Interviewer: What is the target, and where does the binder sit?

Designer: It is a DUF4440 domain-containing protein from Bacteroidota. The site is a surface of strands and nearby loops, against which a 63-residue minibinder lays two helices. Every structure here is computed, and each verdict on binding comes from assessing those models, not from measurement.

Interviewer: The target sequence is: MKFLHLLLILSSLISACSDSNTTAESAIFAAMQKQETAWNAGDIHTFMETYWHHDSLLFVGGVGPVYGWQNTLDRYLKTYPDTVAMGKLKFNIIQVNRLSSNHYFVLGNWQLTRAIGNASGHFTLLFEKIDNKWLIVADHSS

The binder, our first working design, is: MDFKNMSFEEMEYYFLQQMLRRLRERAKKGGGRRSKDIREDFLYFAQEYHKHVKEYLREKAKQ

Modelled complex:
């Protein structure tokens, strides 16, 4: 019940007497859901809207860091050129950790179901509150 | 840092705990560079993770 309860709390707590942590967690879960939905619709551009649109966006993979929103988009488009390569994405959120009023750290795993072969890995995300939006400012995917 | 006696999963958990502790410490300190400093610490730990994964796989390939 914990996953379903958390999702129901996200939808009901926007106006509740909850503290700022609950509001931030709701926004972070909504951002992750937006990513999953966009990916599964083949829409990498909407997927990218949850990332900080800035040259200082940090994306770290096994070949080293990529800096900037556009460079990160270009890497996704190159790695996943069509919906066969994209497959169907499922996130599993393992931890959501408050660092401060303006920063959250998220640990999870991702799974791609694809006819050409399944893939999976882990991610860590740094979220920052920028202009009252919670955006991914750093992403480490293994 | 010596990971020879750790499983891959234990190594990953160790890096996660160090990263989380450092990012929390950074986030508590004031100053105008807090956001940049947190991202720099994030980058540092991500790069250390990749270095140790490469070394772990190199050592495993010798066996």
């Amino acid at each position: 019940m914990k996953f379903l309860h958390l999702l129901l709390i996200l939808s009901s707590l926007i106006s509740a007497c909850s503290d700022s942590n609950t509001t931030a967690e709701s926004a972070i879960f909504a951002a992750m859901q937006k990513q999953e939905t966009a990916w599964n619709a083949g829409d990498i551009h909407t997927f990218m809207e949850t990332y900080w649109h800035h040259d200082s966006l940090l994306f770290v993979g096994g070949v080293g860091p990529v800096y900037g929103w556009q460079n990160t988009l270009d890497r996704y488009l190159k790695t996943y050129p069509d919906t066969v390569a994209m497959g169907k994405l499922k996130f599993n959120i393992i931890q959501v950790n408050r660092l401060s009023s303006n920063h959250y750290f998220v640990l999870g795993n991702w799974q791609l179901t694809r006819a050409i072969g399944n893939a999976s890995g882990h991610f860590t995300l740094l979220f920052e509150k920028i202009d009252n939006k919670w955006l991914i400012v750093a992403d480490h995917s293994s | 840092m010596d990971f020879k006696n750790m499983s891959f999963e234990e190594m990953e958990y160790y890096f996660l705990q160090q990263m989380l502790r450092r990012l929390r410490e950074r986030a508590k300190k004031g100053g105008g560079r807090r956001s940049k400093d947190i991202r720099e610490d994030f980058l540092y730990f991500a790069q250390e993770y990749h270095k140790h994964v490469k070394e772990y796989l190199r050592e495993k390939a010798k066996q």

What does H50L do in the binder's second helix?

Designer: H50 lies against the target's G61, G62 and H140, hydrogen-bonding to H140 and the G61 backbone. Leucine brings a large predicted loss, and the binder can no longer be placed reliably. Its inability to form those bonds may be why.

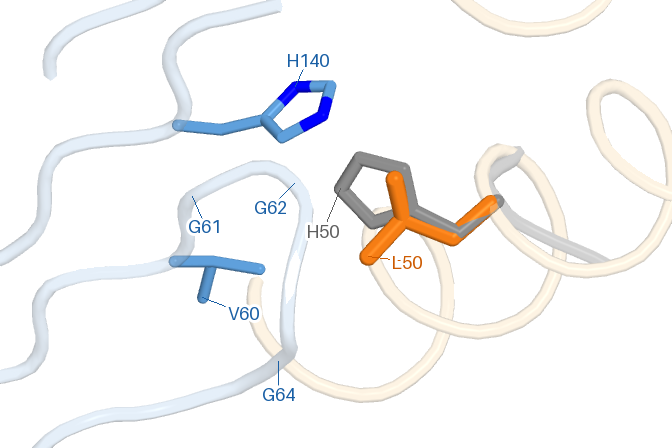
H50L, with the old side chain gray, the new one orange, and target residues including G61, G62 and H140 blue. Dashes in these pictures mark polar contacts in a single prediction; a bond that most other predictions lack is treated as absent in the text.

Interviewer: And R39Y, on the same helix?

Designer: R39 rests against the target's W52 and V137 and forms a salt bridge with E128. With tyrosine, predicted binding is much weaker. No dependable arrangement emerges, plausibly because a neutral ring cannot replace the charge pairing.

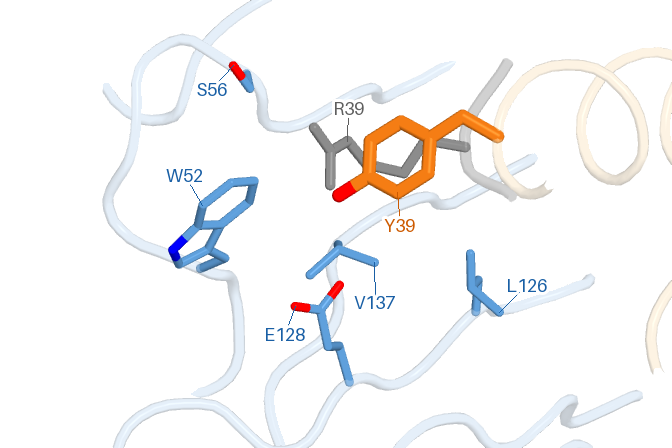
R39Y beside target W52, E128 and V137.

Interviewer: What about its neighbor, with I38N?

Designer: I38 touches the target's H103 and L126. This candidate comes out far behind in the prediction, with its position on the target uncertain. A polar amide probably makes a poor cover for the nonpolar L126.

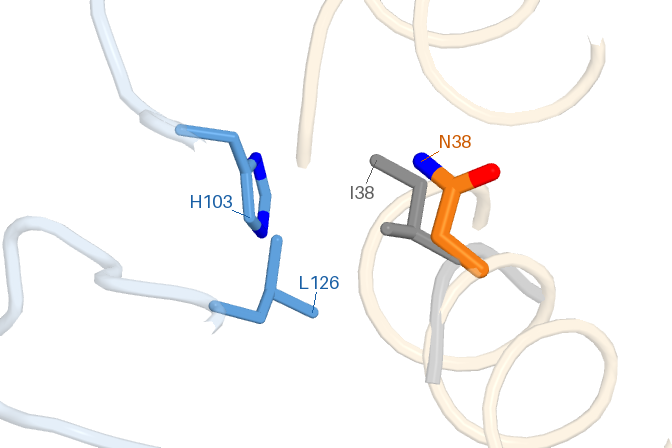
I38N, overlaid on the earlier design's pose, near target H103 and L126.

Interviewer: How does S35K+H50F fare?

Designer: S35, in the second helix, hydrogen-bonds to target E128, while H50 meets the target's glycine loop and H140. The pair is predicted to weaken binding greatly. There is no trustworthy complex to inspect, and this candidate alone cannot divide the blame.

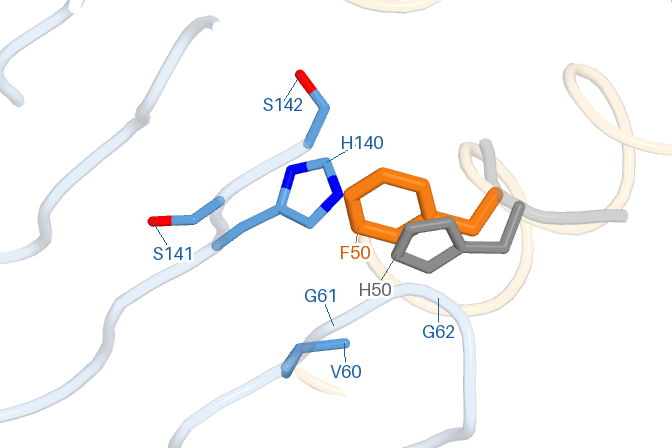
H50F, overlaid on the earlier design's pose, near target G61, G62 and H140.

Interviewer: And S35K alone, replacing that serine bonded to target E128?

Designer: That gives a predicted loss, so the starting sequence remains the working design. The lysine finds no lasting partner, and binder H50 loses its packing against target G61 and G62. Opposite charge nearby is apparently not enough. The pair's larger loss suggests H50F does additional harm.

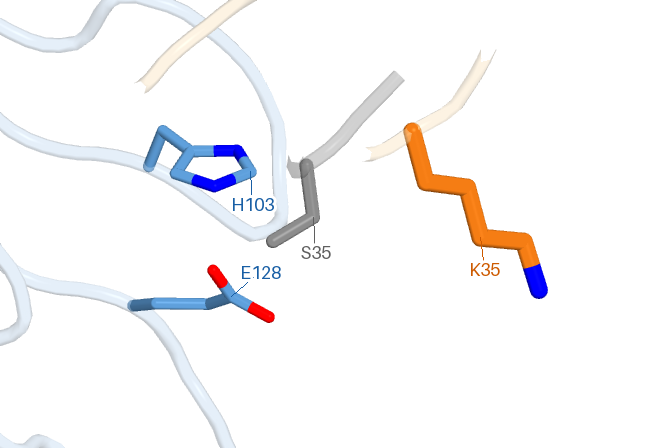
S35K near target H103 and E128.

Interviewer: What happens with M19Q, in the first helix?

Designer: M19 leans on the target's F105. Glutamine comes out ahead in the prediction and enters the working design. It still touches F105, and also meets and hydrogen-bonds to target T124. Elsewhere, binder Y13 reaches target L107, binder L16 reaches T124, and binder Q17 bonds to target Q95, although H50 loses its bond to the target backbone. The gain may reflect better seating of the whole first helix.

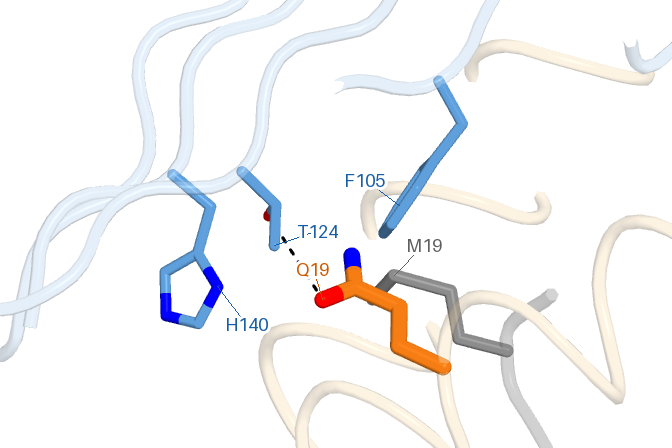
M19Q near target F105, T124 and H140.

Interviewer: What of S35T+R39H?

Designer: S35 now hydrogen-bonds to the target's H103 and E128, and R39 retains its contacts with target W52, V137 and E128. The predicted loss is large, leaving no reliable placement. Short, mostly neutral histidine probably cannot sustain the salt bridge, but threonine's share is unknown.

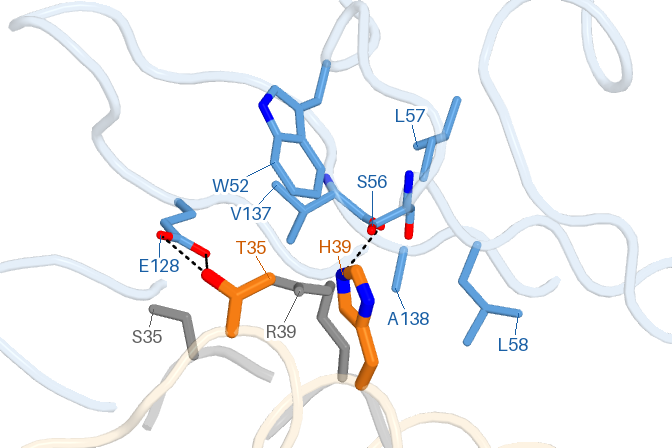
S35T+R39H with target residues including W52, E128 and V137.

Interviewer: And A46V?

Designer: A46, on the second helix, faces the target's V60 and H140. Predicted binding is weaker with valine, so alanine stays. Valine touches the same partners, but binder Q19 loses target T124 and binder L43 loses target V60. The extra bulk may nudge both helices out of position.

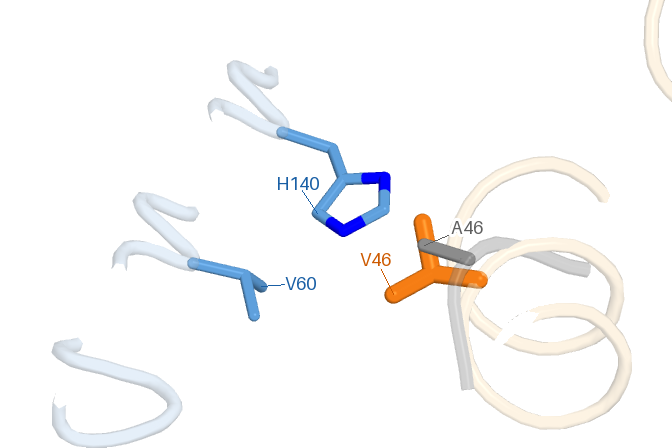
A46V near target V60 and H140.

Interviewer: How about Y13L+Q19I?

Designer: In the first helix, Y13 touches target L107, while Q19 contacts target F105 and T124, bonding to the latter. Together the substitutions yield a predicted gain, and both are carried forward. L13 now meets target H122, and I19 touches only F105. Better nonpolar fit is a possible reason, though this candidate cannot say which substitution supplies it.

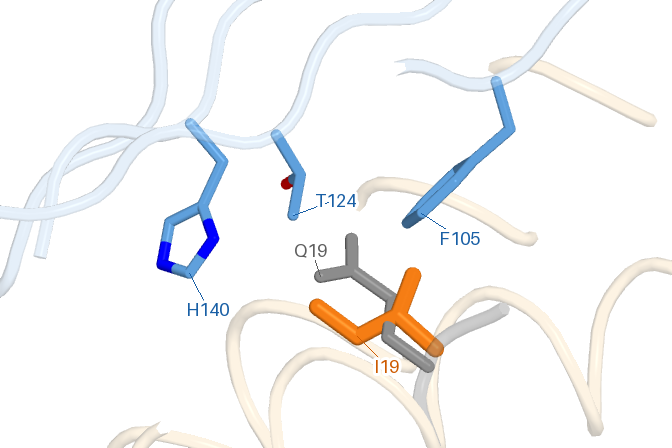
Q19I near target F105, T124 and H140.

Interviewer: What does L20F do?

Designer: L20, also in the first helix, lies against the target's N97 and F105. Phenylalanine is predicted to strengthen binding and joins the working design. It keeps both partners and adds target L99, while binder R24 loses its packing against N97. The broader ring probably covers this largely nonpolar patch more fully.

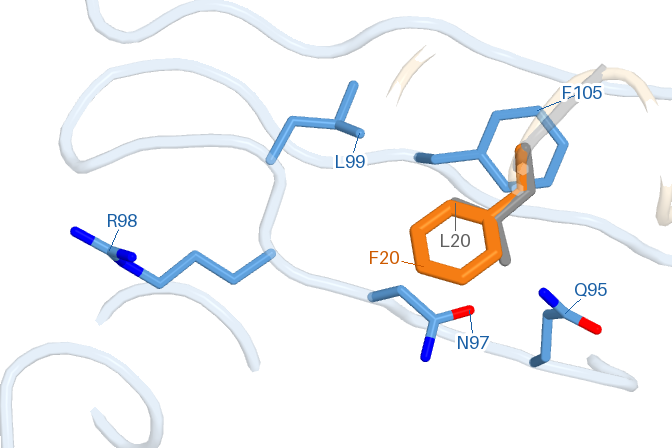
L20F beside target N97, L99 and F105.

Interviewer: And L57K?

Designer: L57 sits late in the second helix and has no consistent contact with the target. Predicted binding is about the same, and leucine stays. Lysine finds no partner either, which likely explains the indifference.

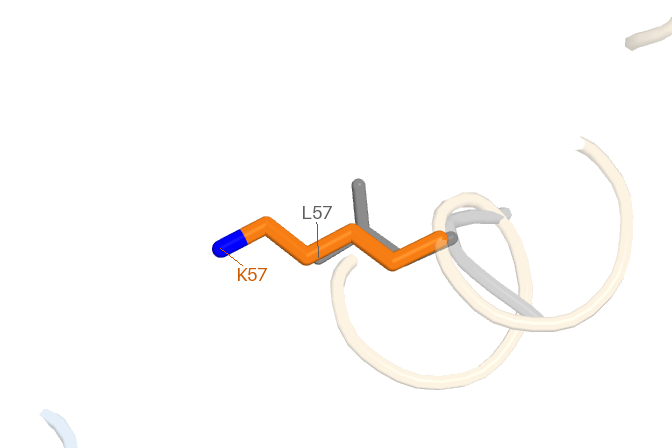
L57K, with no target residue close enough to be drawn.

Interviewer: What about L16G?

Designer: L16 sets the first helix against the target's L107, H122 and T124. Glycine comes out far behind in the prediction. It only grazes target F105, L107 and T124, and binder L43 loses target V60. Removing the side chain probably leaves a hollow, and glycine may also loosen the helix.

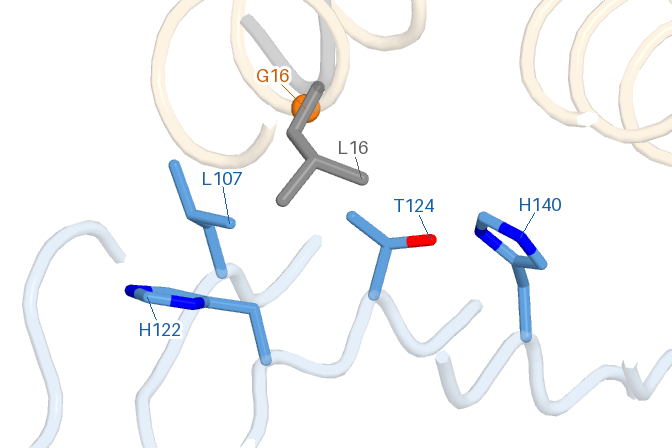
L16G near target L107, H122 and T124.

Interviewer: What happens with I19Q, putting glutamine back?

Designer: I19 touches only target F105. The prediction is essentially level, so isoleucine remains. Glutamine keeps F105, adds target T124, and hydrogen-bonds to both T124 and target H140. Those bonds may merely repay the cost of taking an amide out of water. The tie also hints that Y13L drives the earlier paired gain, though L20F has since changed the setting.

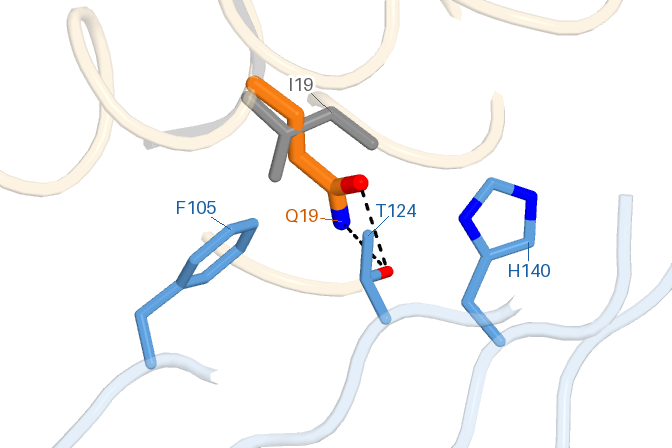
I19Q near target F105, T124 and H140.

Interviewer: And E12A?

Designer: E12, in the first helix, rests against target H122 and hydrogen-bonds to it and to target S142. Predicted binding is far weaker with alanine. It makes no persistent contact, and binder L13 loses H122 too. Alanine seems to lack the reach and polarity to hold this end of the helix down.

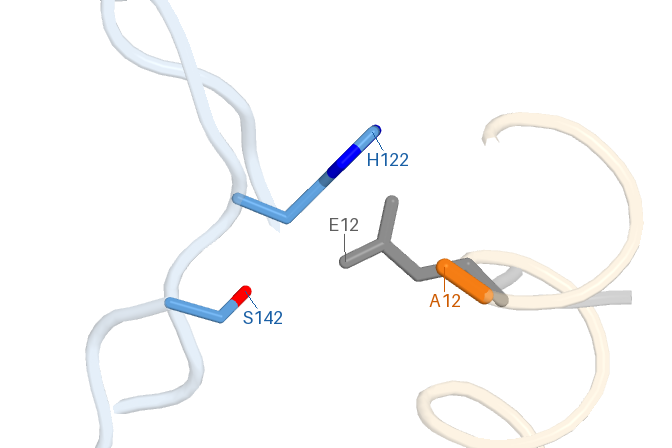
E12A near target H122 and S142.

Interviewer: How does E12Q fare, replacing the same glutamate at target H122 and S142?

Designer: Predicted binding hardly changes, and the working design keeps glutamate. Glutamine retains a hydrogen bond to H122 but none to S142. Taken with alanine, this suggests that a long polar side chain reaching H122 matters more than negative charge.

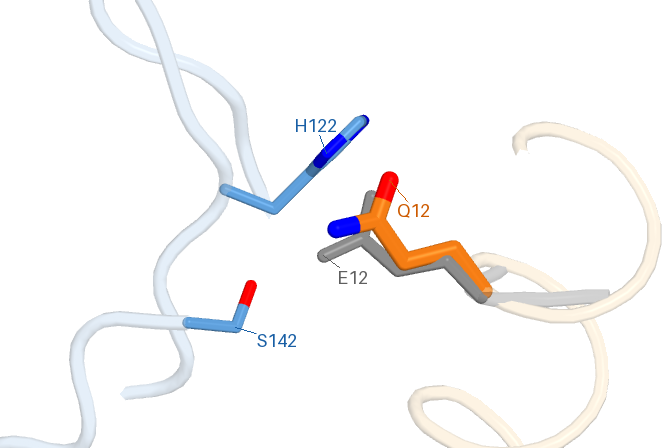
E12Q near target H122 and S142.

Interviewer: What about F20Y?

Designer: F20 covers the target's N97, L99 and F105. Tyrosine ties in the prediction and is not adopted. It meets the same residues, so the ring probably does the work while the hydroxyl adds little.

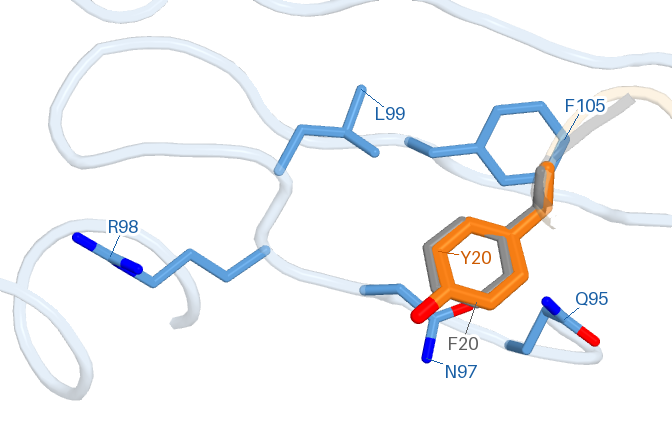
F20Y beside target N97, L99 and F105.

Interviewer: And F42M?

Designer: F42, in the second helix, nestles among the target's T124, L125, L126, A138, D139 and H140. There is no clear predicted gain or loss, so phenylalanine stays. Methionine keeps T124, L125 and A138, gives up the others and adds target F105. A flexible nonpolar chain may fill this space about as well as a ring.

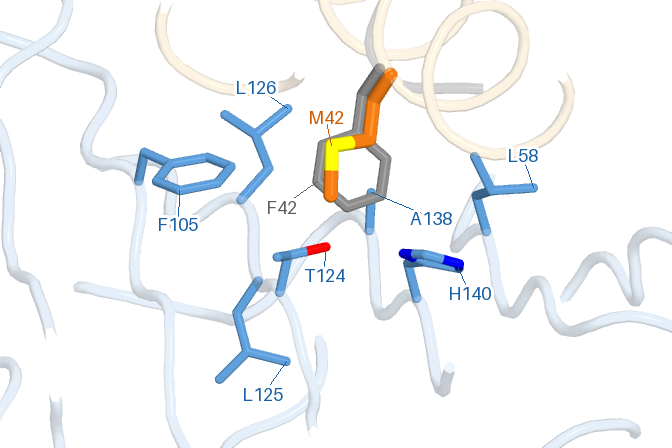
F42M among target F105, T124, L125, L126, A138 and H140.

Interviewer: Which design is best overall?

Designer: The one carrying Y13L+M19I+L20F relative to the start, which it far surpasses in predicted binding. Its complex is modelled with confidence, and its sequence is: MDFKNMSFEEMELYFLQQIFRRLRERAKKGGGRRSKDIREDFLYFAQEYHKHVKEYLREKAKQ

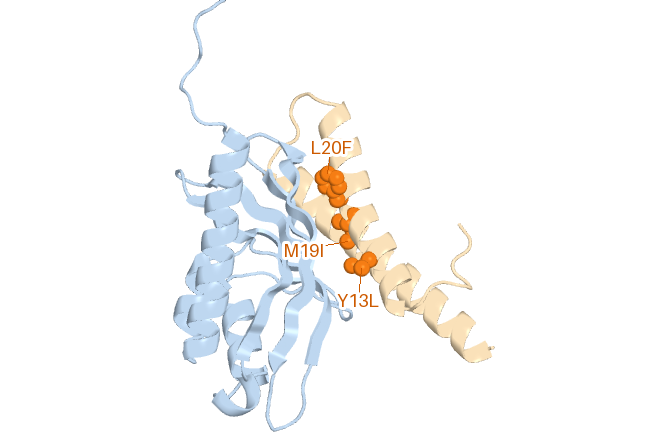
The whole final complex, with the target pale blue, the binder pale orange and the side chains changed by Y13L+M19I+L20F as orange spheres.

Interviewer: So what does this target want from a binder?

Designer: The predictions favor a nonpolar center with polar anchors around it. On the first helix, that means leucine at 16 against target L107, H122 and T124, and an aromatic ring at 20 over target N97, L99 and F105. Position 12 suits glutamate or glutamine bonding to H122, probably helped by leucine at 13. Position 19 accepts isoleucine or glutamine.

On the second helix, they favor serine at 35 and arginine at 39, both engaging target E128, and isoleucine at 38 against target L126. Position 42 takes a large nonpolar side chain, either phenylalanine or methionine. Near target H140, they prefer small alanine at 46 and hydrogen-bonding histidine at 50.

They argue against stripping the side chain from 12 or 16, putting lysine at 35 or asparagine at 38, crowding 46, and trading the anchors at 39 and 50 for more hydrophobic residues. Extra hydrogen bonds, as position 19 shows, do not by themselves guarantee stronger predicted binding.